The surface we set out to cover belonged to an immunoglobulin domain-containing protein from Archelosauria. It was a patch of strands and neighboring loops, offering aliphatic and aromatic side chains, a few polar groups and an arginine.

The target sequence: MGPTPAFLVLLGAMWTCLLSAAPQAFPAPSISLIPSGSIIPGTNMIIRCWADLSGMRFLLYKVGVLDALRHVEPAGNKGEFPITNARQEDSGNYTCRYQTLDEPPKWSYHSNPVELVVKGIPSEIPTCQAKSSQHQPSP

The starting binder, a nanobody: QVQLQESGGGLVQPGGSLRLSCAASGTDFDFYYMGWYRQAPGKERELVASIWFFGYLIYAESVEGRFTISRDNVKNTLYLQMNSLKPEDTAMYYCRDEFWESWGQGTQVTVSS

Here is the predicted structure of the unmutated complex.
């Protein structure tokens, strides 16, 4: 009677995966920009985060800024973070994560970063346009 | 919970190189999200480089092309290879665990002739 083949191996592999893959945090949320792609200054947009779990508070981060920028209370399984009148300094990499409402809260992993690019306005503005708008007569 | 210890700083001439190390210890650290920050005298702490999920890398514009962040998951060590150093790179350099938001003690880098 030969050894029991794939059945025992499958049980062992499943056991090993469960032990070695135990998560330390909730799964990372998804993140997206609405609209996607580069935007021009003055555009209104939304950074959207979502997860498979409901009832969580979402927090938005900008990479390099130490504290969370904003948070939103639970609204289904997503958090939305409007940026109105986007400026070039809003450009950067953003992540989000969520937490339970417990004390202390339990955290998810951060989302993958998403890059917001707010295009610069060309520095060369037509000179006549700028000067004609002054209309500075000496009364 | 997570303890971070930087090393590898020192005095170096302009154009020189240094490699910083950040050893992580503790039972709860998660090495997916790590970064290097720096603080020059009289300035705010700023991001230098960070590594994110799936090895996604982010560099400050001022160091891109000169610095390289990397990690060794066997040794639980984060690295910052700094090439073509400039006097403007003089600062205290810190590693940070972005998940727990824990800091190391820092290591001084001084670039002067």
């Amino acid at each position: 009677m030969g050894p029991t083949p794939a059945f025992l191996v499958l049980l062992g592999a499943m056991w090993t995966c469960l032990l070695s893959a135990a998560p330390q945090a909730f799964p990372a949320p998804s993140i997206s920009l609405i609209p996607s792609g580069s935007i021009i200054p003055g555009t209104n947009m939304i950074i959207r985060c979502w997860a498979d779990l409901s009832g969580m508070r979402f927090l938005l981060y900008k990479v390099g800024v130490l504290d969370a920028l904003r948070h939103v209370e639970p609204a289904g399984n997503k958090g939305e973070f409007p940026i109105t009148n986007a400026r070039q300094e809003d450009s950067g990499n953003y992540t989000c994560r969520y937490q339970t409402l417990d004390e202390p809260p339990k955290w998810s992993y951060h989302s993958n970063p998403v890059e917001l690019v707010v295009k610069g306005i060309p520095s060369e503005i037509p000179t006549c346009q700028a000067k004609s708008s002054q209309h500075q007569p000496s009364p | 919970q997570v303890q971070l210890q930087e090393s590898g700083g020192g005095l170096v001439q302009p154009g020189g190189s240094l490699r910083l190390s950040c050893a992580a210890s503790g039972t709860d650290f998660d090495f997916y999200y790590m970064g290097w920050y720096r603080q020059a005298p009289g300035k705010e702490r700023e991001l230098v480089a960070s590594i994110w999920f799936f090895g996604y890398l982010i560099y400050a514009e001022s160091v891109e092309g000169r610095f390289t962040i990397s990690r060794d998951n066997v040794k639980n060590t984060l690295y910052l290879q700094m090439n073509s150093l400039k006097p403007e790179d003089t600062a205290m350099y810190y590693c940070r665990d972005e998940f727990w938001e824990s800091w190391g003690q820092g290591t001084q880098v001084t670039v002067s002739s």

Residues were numbered sequentially along each chain, without an antibody numbering scheme. Every structure and outcome here was computed, and none was confirmed by experiment.

At the start, the binder's CDR1 lay against target Tyr109 and His110, and CDR2 reached from target Val63 to Pro113. CDR3 met target Arg97, Trp107 and Tyr109, while framework residues covered target Val63, Gly64 and Leu66. A script made each variant from the best design so far, and mutations were carried forward only when the prediction improved.

## Variant 1: R96K

Binder Arg96, in CDR3, rested against target Leu66. Exchanging it for lysine was predicted to diminish binding. The lysine only grazed Leu66, and the pose shifted, bringing binder Tyr37 against target Gly64. Since the charge was preserved, arginine's reach and broad, flat tip were probably what mattered.

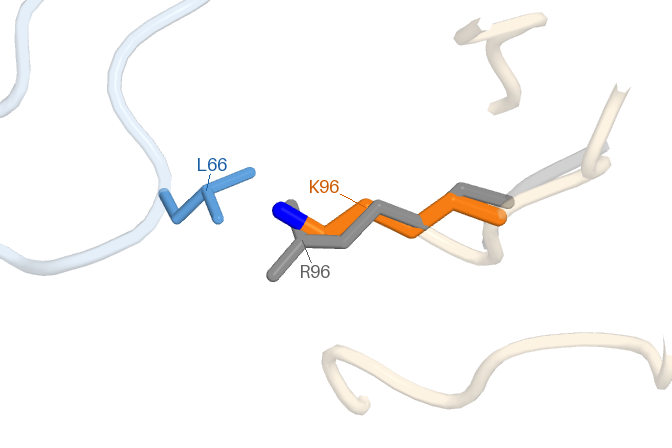
R96K beside target Leu66, with the old side chain gray, the new one orange and the target blue. Throughout, dashed lines are the polar contacts of just the one model drawn; the description keeps to bonds found in a majority of the models.

## Variant 2: F53S/G55D/Y56V/L57T

In CDR2, Phe53 leaned on target Asn112, while Tyr56 hydrogen-bonded to target Asn93 and touched Pro113. Binder Gly55 and Leu57 had no steady partners. The variant was predicted to bind better and became the best design so far.

In a shifted pose, Ser53 formed a backbone hydrogen bond with target Asn112, Val56 met target Gln134, and Thr57 brushed it. Asp55 stayed free. Smaller side chains may have let the loop settle differently, though no single mutation could be credited.

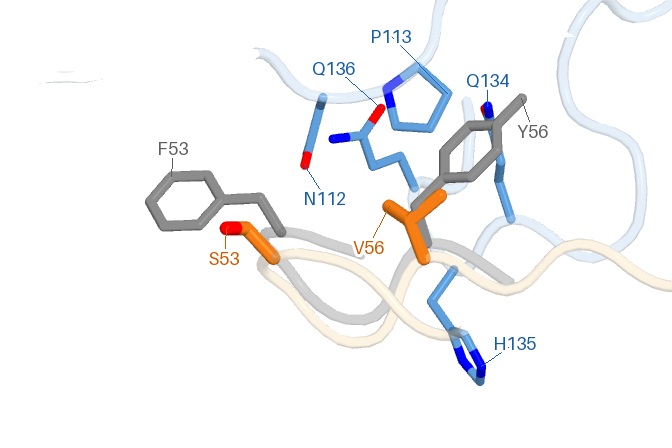
Y56V and F53S with target Asn112, Pro113 and Gln134, the old binder overlaid on the new pose.

## Variant 3: F29L/F99L

Binder Phe29 had no steady contact, but Phe99 nestled among target Ala25, Trp107 and Tyr109, with a backbone hydrogen bond to Arg97. Two leucines left predicted binding about the same. Leu99 kept the bond and the Tyr109 contact, and as the pose shifted, binder Val56 reached target Pro113. A ring at position 99 seemed dispensable.

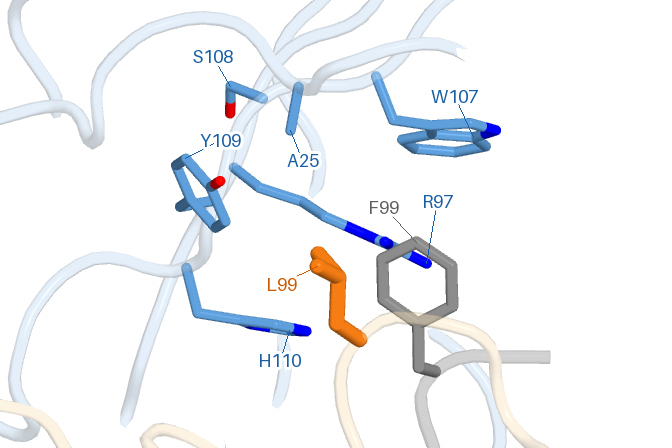
F99L among target Ala25, Arg97, Trp107 and Tyr109.

## Variant 4: F29L/Y33D/T57V/F99I

The same two phenylalanines changed, along with binder Tyr33, which lay on target Tyr109, and Thr57, which brushed target Gln134. This combination was predicted to bind far worse.

The binder adopted a different pose. Ile99 retained the nonpolar contacts but lost the backbone bond to target Arg97, while Asp33 and Val57 made only glancing contacts. The lost bond, or a carboxylate beside an aromatic patch, might have been responsible.

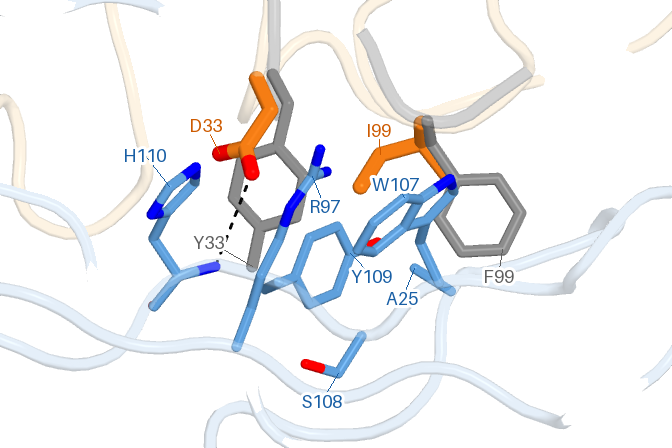
F99I and Y33D with target Arg97, Trp107, Tyr109 and His110, the old binder overlaid on the new pose.

## Variant 5: D28F/Y32N

In CDR1, Asp28 just reached target Gln24, and Tyr32 had no steady partner. Mutating both was predicted to boost binding, so both mutations were kept. Phe28 settled against Gln24, Asn32 remained unengaged, and binder Val56 gained contact with target Pro113. The added packing may have helped, but either mutation could have driven the gain.

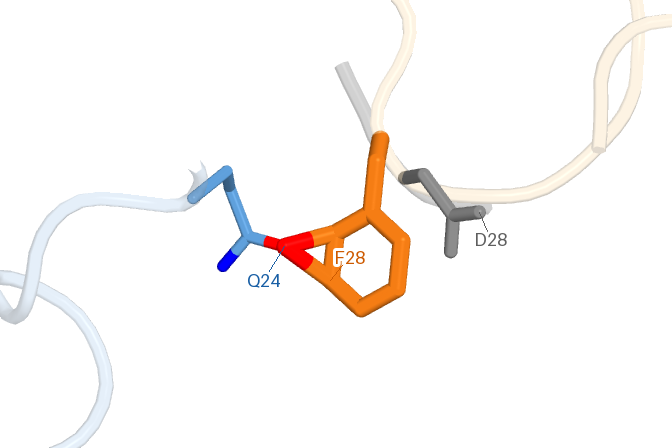
D28F beside target Gln24.

## Variant 6: F28I

Next, that binder phenylalanine against target Gln24 became isoleucine. Predicted binding hardly moved. Ile28 had no steady contact, which suggested that touching Gln24 contributed little.

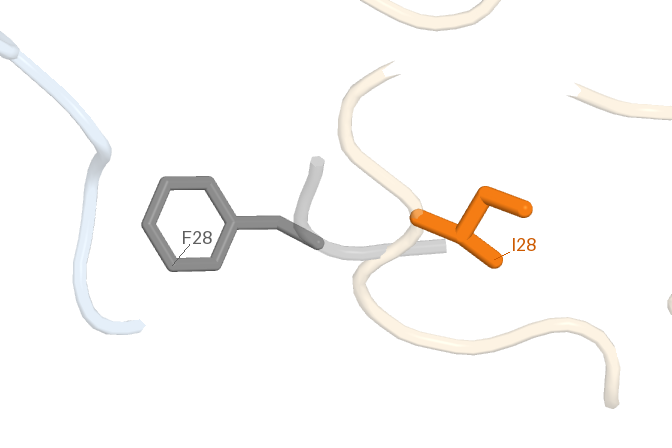
F28I, the old binder overlaid on the new pose, with no target residue near enough to draw.

## Variant 7: Y33E/S50P/W52M/F54I

Binder Tyr33 covered target Tyr109 and His110, and Trp52 spanned target Val63, Thr95, His110 and Pro113. Binder Ser50 and Phe54 skimmed target Val63 and Asn112, respectively. The mutations were predicted to diminish binding greatly. No reliable pose emerged, so contacts could not explain it. Losing the broad indole and constraining the backbone with proline were both plausible causes.

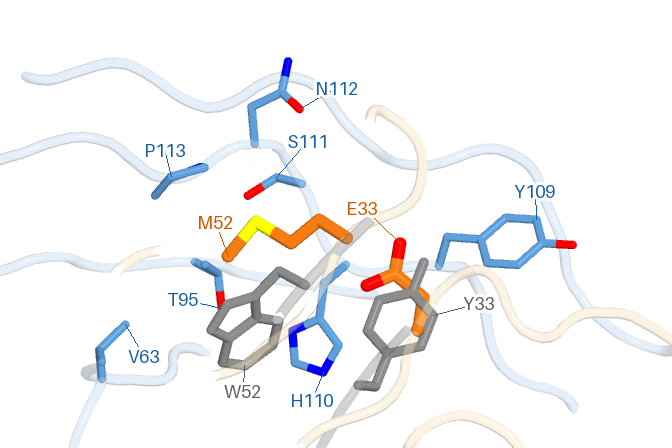
W52M and Y33E with target Val63, Thr95, Tyr109, His110 and Pro113.

## Variant 8: F28L/F99L

Leucines replaced binder Phe28, on target Gln24, and Phe99, on target Ala25, Trp107 and Tyr109. The variant was predicted to bind about as well as the best design so far. Leu28 grazed Gln24, while Leu99 again held Tyr109 and the backbone bond to target Arg97, which apparently sufficed.

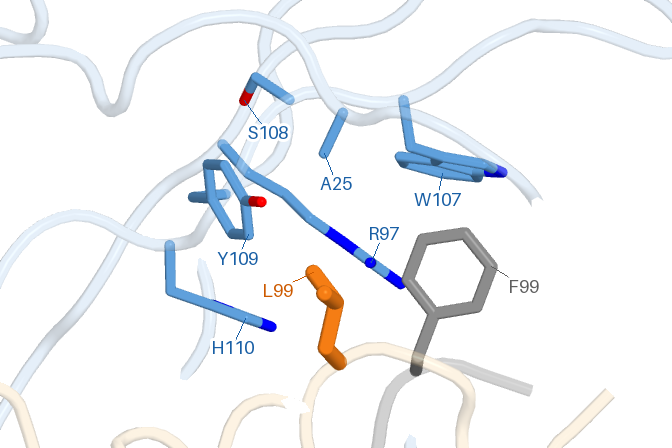
F99L with target Ala25, Arg97, Trp107 and Tyr109.

## Variant 9: D30W/W52I/I58A/E101L

Binder Trp52 and Ile58 shared target Val63 and Pro113, with Ile58 also touching target Asn93. Binder Glu101 formed a salt bridge with target Arg97, and Asp30 brushed target Tyr109. With all four replaced, the design was predicted to bind far worse. Its placement was too uncertain to interpret, but shrinking two hydrophobic side chains and removing a charge pair probably stripped away much of the interface.

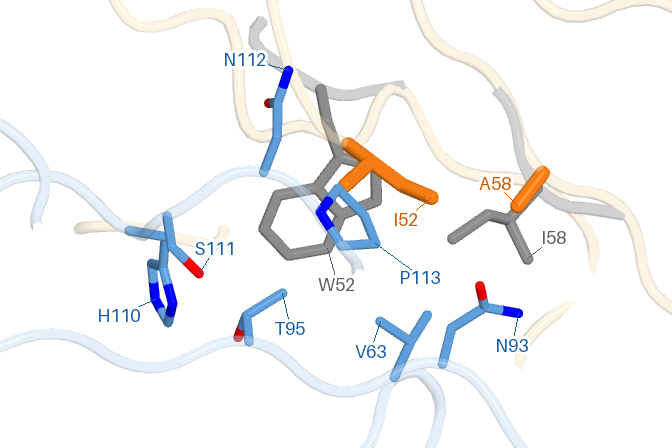
W52I and I58A with target Val63, Asn93, Thr95 and Pro113, the variant overlaid on the earlier pose.

## Variant 10: F28N/D30F/S53G/F99Y

Binder Phe28 touched target Gln24, Asp30 skimmed target Tyr109, Ser53 bonded to target Asn112, and Phe99 occupied the aromatic patch. Predicted binding was essentially unchanged by these mutations.

In a shifted pose, Tyr99 preserved phenylalanine's contacts and Phe30 lay against Tyr109, whereas Asn28 disengaged and Gly53 lost the hydrogen bond. Gains and losses may have cancelled, or each may have been small.

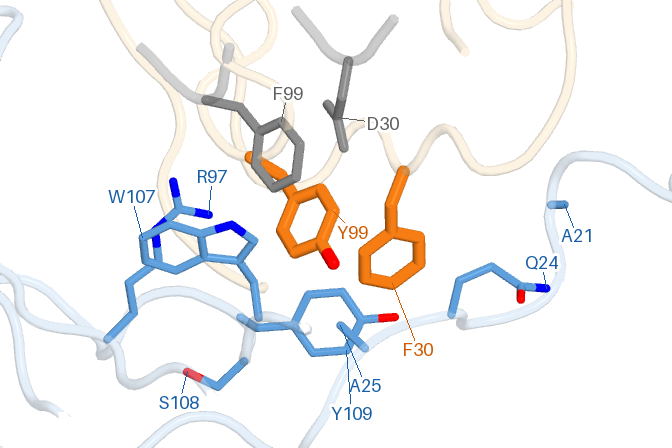
F99Y and D30F with target Gln24, Ala25, Arg97, Trp107 and Tyr109.

## Variant 11: S53D

Binder Ser53, with its backbone hydrogen bond to target Asn112, became aspartate. The mutation was predicted to be neutral for binding. Asp53 kept the bond, suggesting that this interaction could accommodate either small polar side chain.

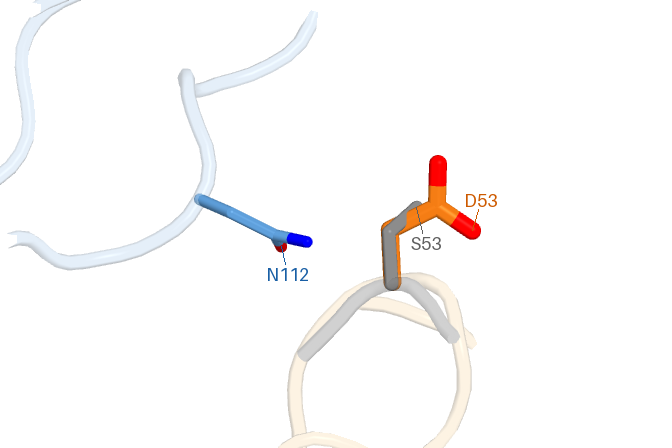
S53D beside target Asn112.

## Variant 12: Y33W/F99A

Binder Tyr33 and Phe99 both touched target Tyr109, and Phe99 also engaged target Ala25, Trp107 and Arg97. Enlarging the first and shrinking the second was predicted to diminish binding sharply.

The pose shifted, both residues retained only Tyr109, and the backbone bond to Arg97 disappeared. Alanine may have been too small to seat CDR3, or tryptophan too bulky at position 33.

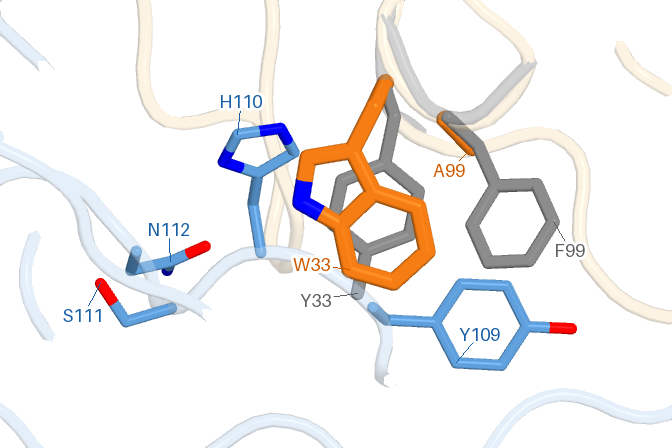
F99A and Y33W with target Tyr109, His110, Ser111 and Asn112, the old binder overlaid on the new pose.

## Variant 13: F99Y/W100S

Binder Phe99, against target Ala25, Trp107 and Tyr109, gained a hydroxyl, and its unengaged neighbor Trp100 became serine. Predicted binding stayed level. Tyr99 kept every contact and added target Ser108, while Ser100 remained free. The site seemed to accept the hydroxyl without rewarding it.

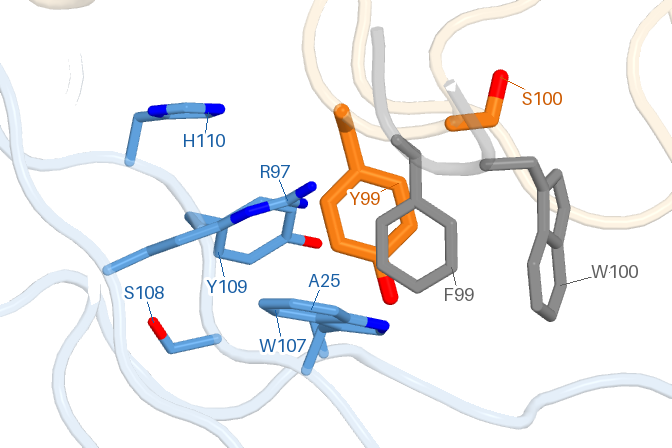
F99Y and W100S with target Arg97, Trp107, Ser108 and Tyr109.

## Variant 14: Y33S

Binder Tyr33, lying across target Tyr109 and His110, became serine. This single mutation was predicted to boost binding and was carried forward.

Ser33 only grazed His110, but binder Asn32 now met Tyr109, and binder Phe99 reached target Ser108. Removing the ring probably let its neighbors approach more closely. A residue can make contacts and still not be the best fit for its position.

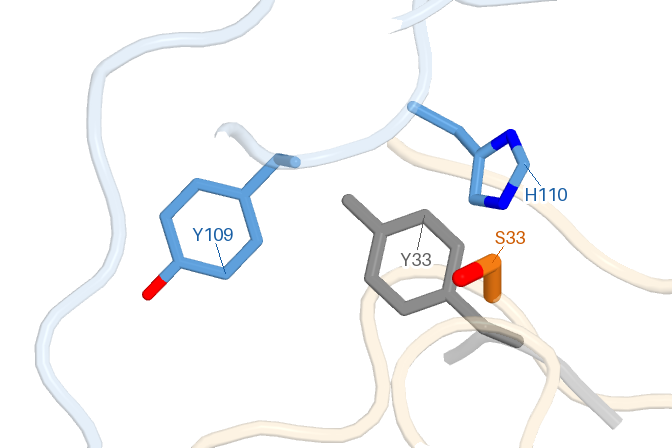
Y33S beside target Tyr109 and His110.

## Variant 15: F28W/W52V

Binder Phe28 by now just brushed target Pro23, while Trp52 still bridged target Val63, Thr95, His110 and Pro113. The double mutant was predicted to bind worse.

Trp28 found no steady partner, and Val52 reached only Pro113. As the pose shifted, binder Asn32 left target Tyr109, binder Glu98 lost a backbone bond to His110, and binder Ser53 traded its backbone bond to target Asn112 for another hydrogen bond. Valine's smaller surface was the likelier cause, though it was not tested alone.

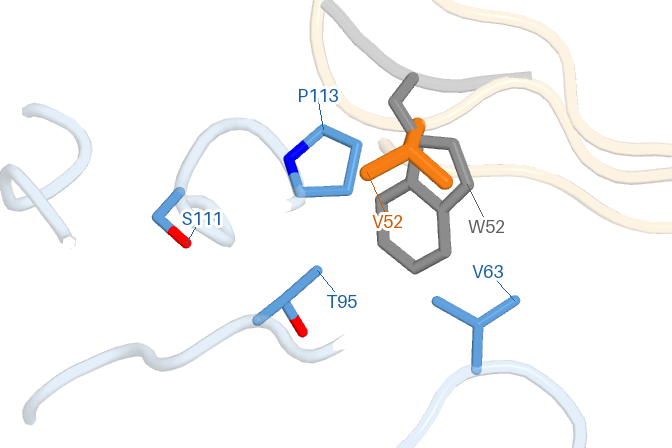
W52V with target Val63, Thr95, Ser111 and Pro113, the old binder overlaid on the new pose.

## Variant 16: V56L/E101D

Binder Val56 sat on target Pro113, and Glu101 paired with target Arg97. These conservative mutations were predicted to diminish binding. Both interactions survived, so the local contacts offered no explanation. Binder Asn32 did lose target Tyr109, perhaps because altered side-chain lengths disturbed the fit elsewhere.

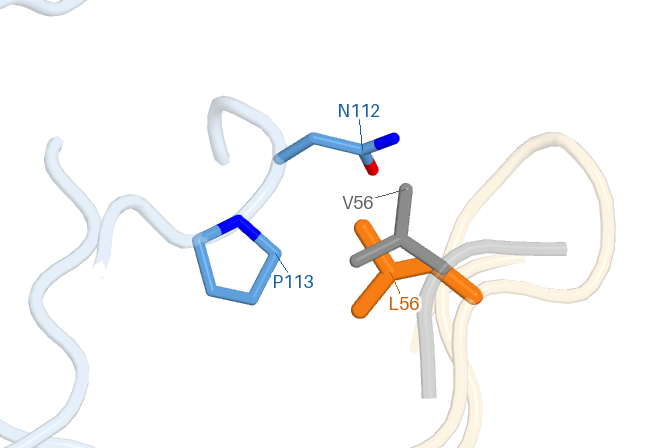
V56L beside target Asn112 and Pro113.

## Variant 17: F29L/S33A/S50L/R96K

Binder Phe29 was unengaged, Ser33 and Ser50 skimmed target His110 and Val63, respectively, and Arg96 rested on target Leu66. The variant was predicted to bind far worse, and it could not be placed with confidence. R96K had already been unfavorable alone, and leucine at position 50 might have added crowding.

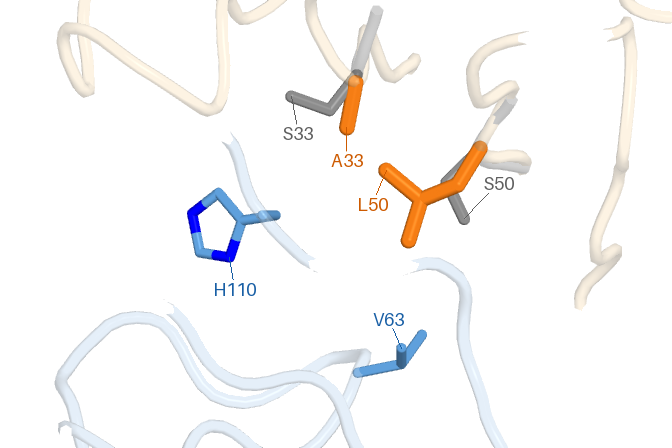
S50L and S33A with target Val63 and His110.

## The resulting design

The best design overall was variant 14, which carried D28F/Y32N/Y33S/F53S/G55D/Y56V/L57T. It was predicted to bind far better than the starting nanobody, with a confidently modelled interface.

Its sequence: QVQLQESGGGLVQPGGSLRLSCAASGTFFDFNSMGWYRQAPGKERELVASIWSFDVTIYAESVEGRFTISRDNVKNTLYLQMNSLKPEDTAMYYCRDEFWESWGQGTQVTVSS

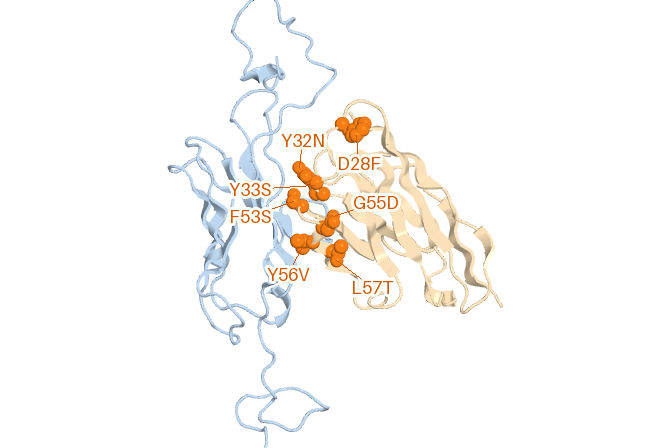
The final complex, with the target pale blue, the binder pale orange and side chains that differ from the start as orange spheres.

## What this target wanted

The predictions favored a broad hydrophobic contact around target Val63 and Pro113, supplied by binder Trp52 with Leu47, Val56 and Ile58 alongside. Target Leu66 was covered by binder Tyr37, Trp103 and Arg96, where arginine was preferred to lysine.

At binder position 99, phenylalanine, tyrosine and leucine all served, each touching target Tyr109 and preserving the backbone bond to target Arg97. Binder Glu101 supplied the salt bridge to that arginine. Serine was favored over tyrosine at binder position 33, serine or aspartate suited position 53, and position 28 was permissive.

The predictions argued against shrinking binder Trp52, losing the backbone bond at position 99, or combining V56L with E101D. Acidic residues or tryptophan at 33, and proline or leucine at 50, also appeared only in variants predicted to bind far worse, although always in company with other mutations.